The target was a Toprim domain-containing protein from Aquificaceae.

Target sequence: MTKEPRNLSEWIKELKKASREAVILVEGKNDKKALSKFSIKNVIDLSGKRYADVVDMLEGKWEKVILLFDLDTHGERINQKMKELLSSQGFLVDENFRNFLKKWNIIHIEEINGGKNS

Starting nanobody, numbered sequentially along the chain: EVQLVESGGGLVQPGGSLRLSCAASGVISRVDLVGWFRQAPGKGREFVATHLYIRGRGRTNYADSVKGRFTISRDNAGNSVYLQMNSLRAEDTAVYYCLFDGNLGYVGEDEYKYWGQGTQVTVSS

All structures and effects on binding were predicted by computer, and none was measured.

## Trial 1: CDR2 and CDR3 together

The predicted outcome of Y53L/L104I was a loss of target engagement. Binder Y53 had only grazed target A52, whereas binder L104 had packed against target Y51, K81 and L85 and shared a backbone hydrogen bond with Y51. The variant could not be placed reliably. Isoleucine branches closer to the backbone and may have fitted poorly, but neither mutation was tested alone.

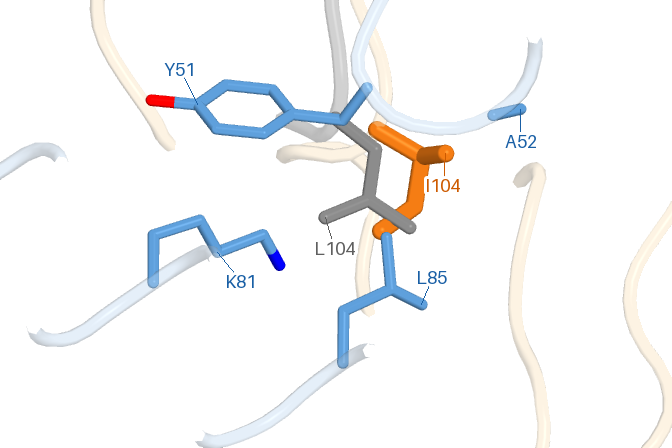
L104I beside target Y51, A52, K81 and L85, with the old side chain gray, the new one orange and target residues blue. Each close-up shows one of several predicted models, with close polar atoms joined by dashes; the discussion ignores those that don't recur across predictions.

## Trial 2: An arginine and a glycine

According to the prediction, Y53R/N103G made the binder better at holding the target. Binder R53 still only grazed target A52, and G103 gave up a backbone hydrogen bond to target K81. Elsewhere, binder E111 gained a salt bridge to target K81 and binder N61 settled against target S88, while binder L52 left target L85. The benefit therefore seemed indirect. Both mutations were carried forward in the new incumbent, the best design so far.

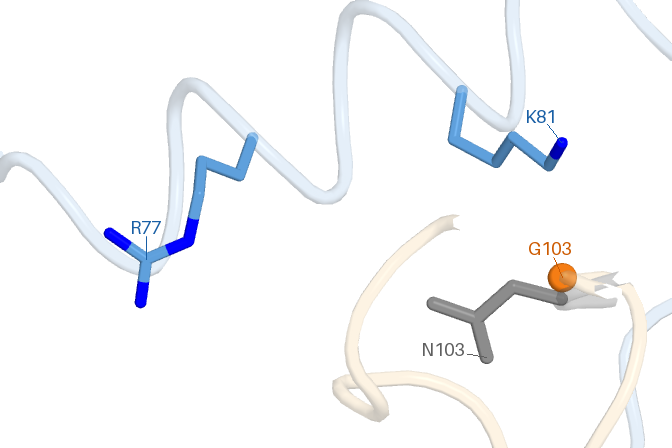
N103G beside target R77 and K81.

## Trial 3: Two arginines replaced

With R30Q/R57T, the binder's predicted affinity fell below the incumbent's. Binder R30 had sat near the like-charged target R50, while binder R57 had formed salt bridges with target D56 and E59. No dependable pose emerged, but losing those bridges plausibly outweighed any relief from repulsion.

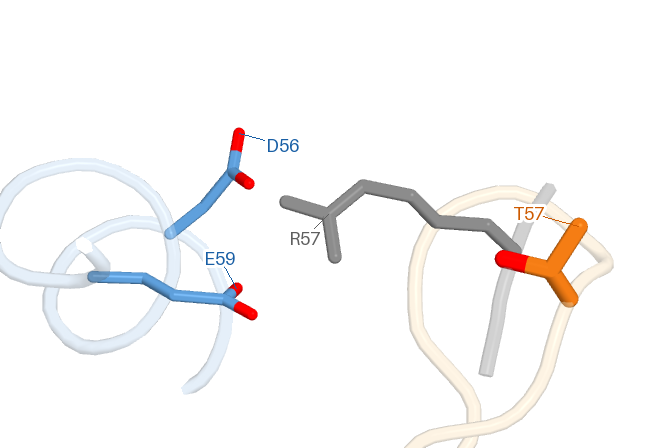
R57T beside target D56 and E59.

## Trial 4: Smaller residues at 30 and 54

For R30G/I54T, the computed result was weaker engagement. Binder I54 had rested against target V55 and D56, and threonine offers less nonpolar surface. Glycine removed the charge at binder position 30 but may also have loosened CDR1. With the variant's placement uncertain, the cause stayed open.

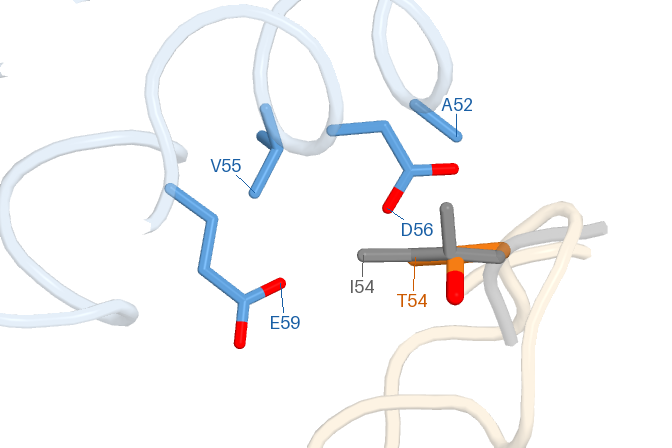
I54T beside target A52, V55, D56 and E59.

## Trial 5: Glutamate at 52

L52E was predicted to make the binder worse at holding the target. The leucine had packed against target V55 and Q89. The variant had no trustworthy pose, but a carboxylate is costly to strip of water and probably suited this partly nonpolar helical surface poorly.

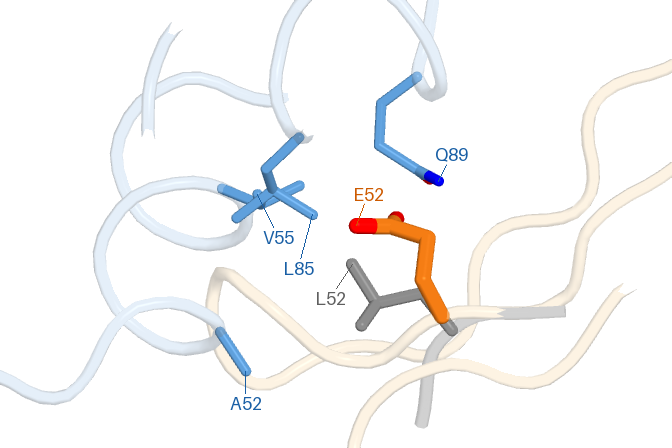
L52E, laid onto the incumbent's pose, beside target A52, V55, L85 and Q89.

## Trial 6: Two mutations in CDR2

When the binder carried L52Q/R55L, its modelled affinity fell sharply. The pair put a polar amide where leucine had met target V55 and Q89, and removed the arginine that bridged to target D53 and D56. The new contacts could not be established, though packing and charge pairing may both have suffered.

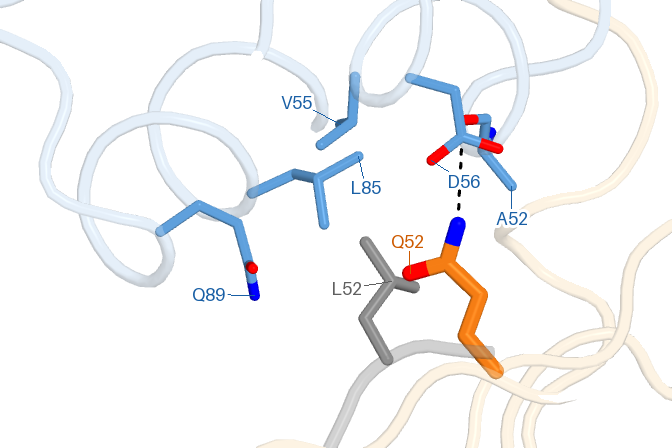
L52Q beside target A52, V55, D56, L85 and Q89.

## Trial 7: Two aromatic rings

The predicted outcome of D32Y/R59F was a large loss of engagement. Binder D32 had merely brushed target A52. Binder R59, however, had lain against target V55, formed a salt bridge with E59 and hydrogen-bonded to Q89. Phenylalanine cannot make those polar bonds, which offered one explanation, but without a reliable pose the tyrosine's bulk could not be excluded.

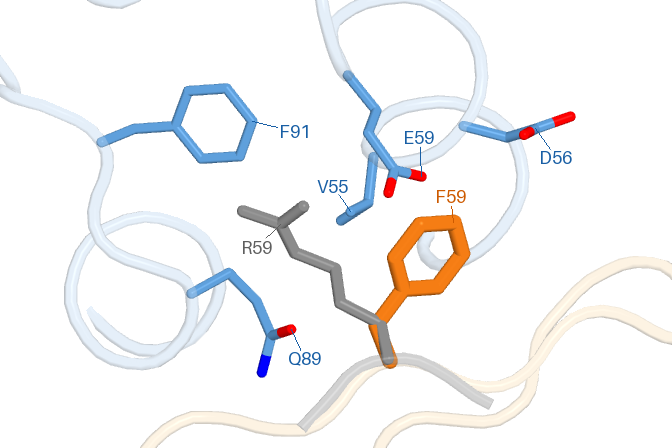
R59F, laid onto the incumbent's pose, beside target V55, D56, E59, Q89 and F91.

## Trial 8: Leucine at 55

According to the prediction, R55L alone weakened the binder's hold. Leucine only skimmed target D53 and D56, where arginine had made salt bridges, suggesting that this acidic patch rewarded a positive partner. The loss was smaller than in trial 6, so L52Q had probably added harm there.

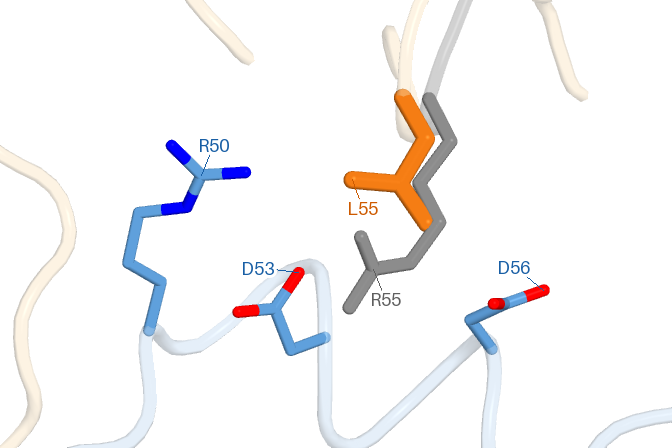
R55L beside target R50, D53 and D56.

## Trial 9: Charge reversal at 30

With R30E, the binder's expected affinity held steady. Reversing the charge might have turned repulsion from target R50 into attraction, but the glutamate found no lasting contact. The incumbent stayed.

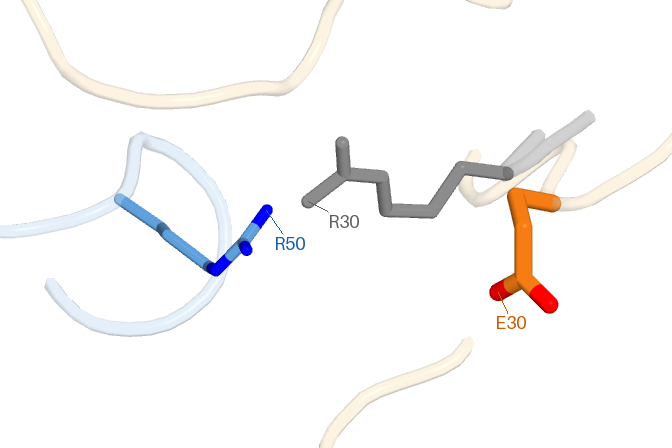
R30E beside target R50.

## Trial 10: Glutamine at 30

The computed outcome of R30Q was essentially no change in engagement. Glutamine made no persistent contact, while binder E111 traded its salt bridge with target K81 for packing against target Y51. The mutation was not kept, but its neutrality pointed to R57T as the likely cause of the loss in trial 3.

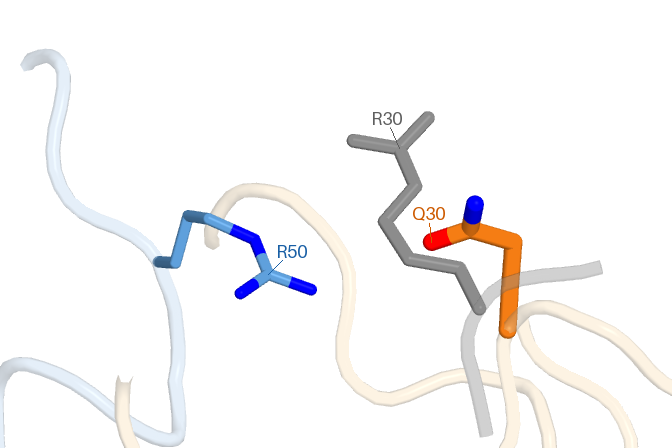
R30Q beside target R50.

## Trial 11: Serine and aspartate in CDR2

L52S/R57D was predicted to make the binder far worse at holding the target, and it yielded no credible pose. Serine was probably too small to replace leucine against target V55 and Q89. Aspartate put a negative charge where arginine had paired with target D56 and E59, presumably inviting repulsion.

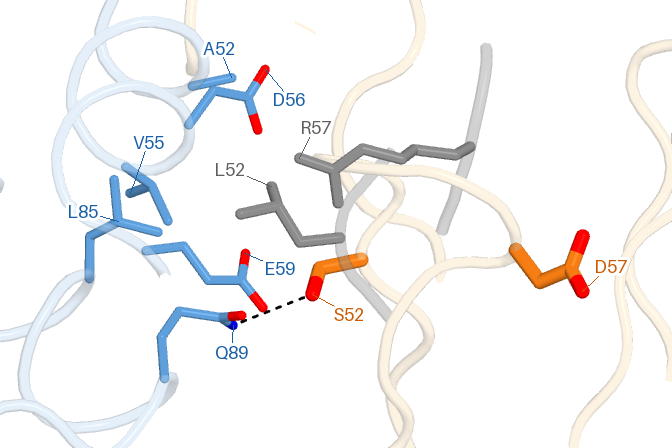
L52S/R57D beside target A52, V55, D56, E59, L85 and Q89.

## Trial 12: Positions 30 and 59

When the binder carried R30D/R59Q, its predicted affinity fell. The pose was unresolved, but the shorter, neutral glutamine could not have kept the salt bridge from binder R59 to target E59. Since position 30 had tolerated glutamate and glutamine, R59Q was the likelier cause, although it was not isolated.

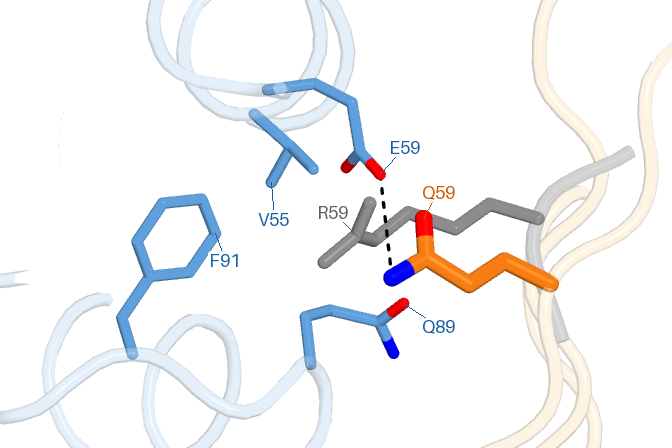
R59Q beside target V55, E59, Q89 and F91.

## Trial 13: Two mutations in CDR3

For Y106R/E111D, modelled engagement was about the same, and the incumbent stayed. Binder Y106 had lain along target loop residues G48, K49 and R50, whereas arginine made only glancing contact nearby. Binder D111 preserved the salt bridge to target K81. The contacts did not explain why the lost packing cost so little.

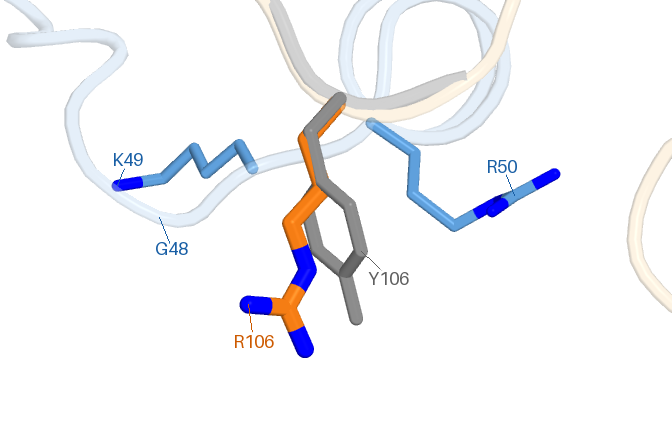
Y106R beside target G48, K49 and R50.

## Trial 14: Histidine at 108

According to the prediction, G108H improved the binder's hold. The glycine's backbone hydrogen bond to target Y51 disappeared, and histidine made no stable contact itself. However, binder L104 gained backbone hydrogen bonds with target Y51 and A52, and binder L52 returned to target L85. Binder D101 lost a salt bridge to target K81, and binder V107 a backbone bond to target K49. Replacing a flexible glycine may have reseated CDR3. G108H joined the incumbent.

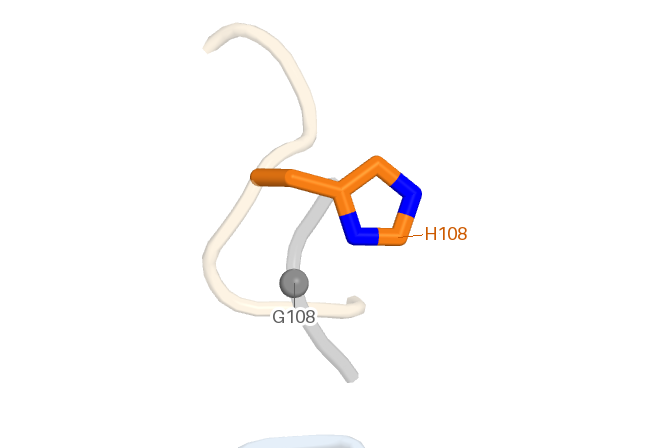
G108H, with the previous binder laid onto the new pose and no target residue close enough to draw.

## Trial 15: Positions 54 and 111

With I54N/E111D, the binder's predicted affinity rose sharply. Isoleucine had packed against target V55 and D56, whereas asparagine rested on target A52 and hydrogen-bonded to D53 and D56. Binder D111 lost the glutamate's salt bridges to target R77 and K81. Binder R59 exchanged its hydrogen bonds to target Q89 for a salt bridge to target D56, and binder R57 released target E59. An amide donor plausibly suited the acidic patch, although I54N was never tested alone. Both mutations were kept.

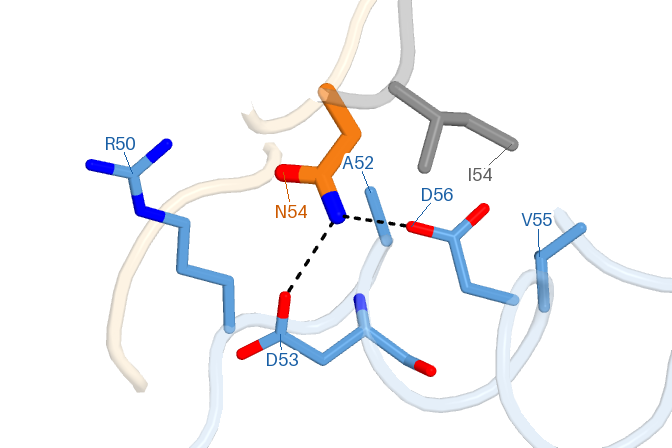
I54N beside target R50, A52, D53, V55 and D56.

## What the predictions favored

The best design carried Y53R/I54N/N103G/G108H/E111D. It was predicted to bind far better than the start, with moderate confidence in its modelled interface.

Final sequence: EVQLVESGGGLVQPGGSLRLSCAASGVISRVDLVGWFRQAPGKGREFVATHLRNRGRGRTNYADSVKGRFTISRDNAGNSVYLQMNSLRAEDTAVYYCLFDGGLGYVHEDDYKYWGQGTQVTVSS

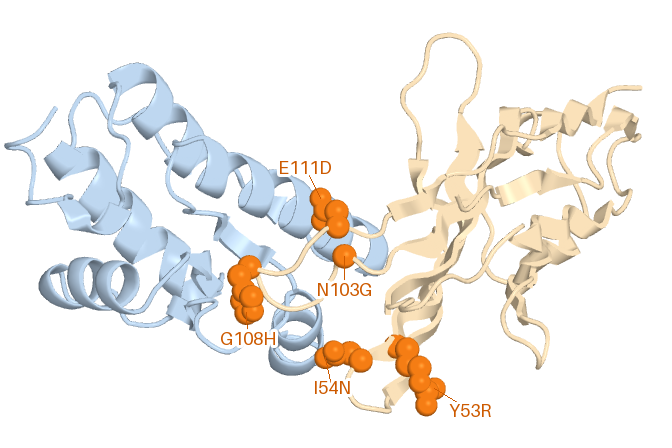
The final complex, with the target pale blue, the binder pale orange and the side chains that differ from the start as orange spheres.

Facing the target's acidic D53, D56 and E59, the predictions favored arginines at binder positions 55, 57 and 59, with a hydrogen-bonding asparagine at 54 in the best design. They also favored a nonpolar leucine at binder position 52, against target A52, V55, L85 and Q89.

In CDR3, binder L104 and G105 bonded to the backbone of target Y51, binder Y106 and V107 supplied aromatic and aliphatic packing, and binder K113 paired with target E84. The binder's framework residues F47, T50 and N61 met target S88 and Q89 but were never varied.

Changing the charge at binder position 30 brought no predicted gain. The designs to avoid were those that made position 52 polar or stripped the arginines facing the target's acidic helix.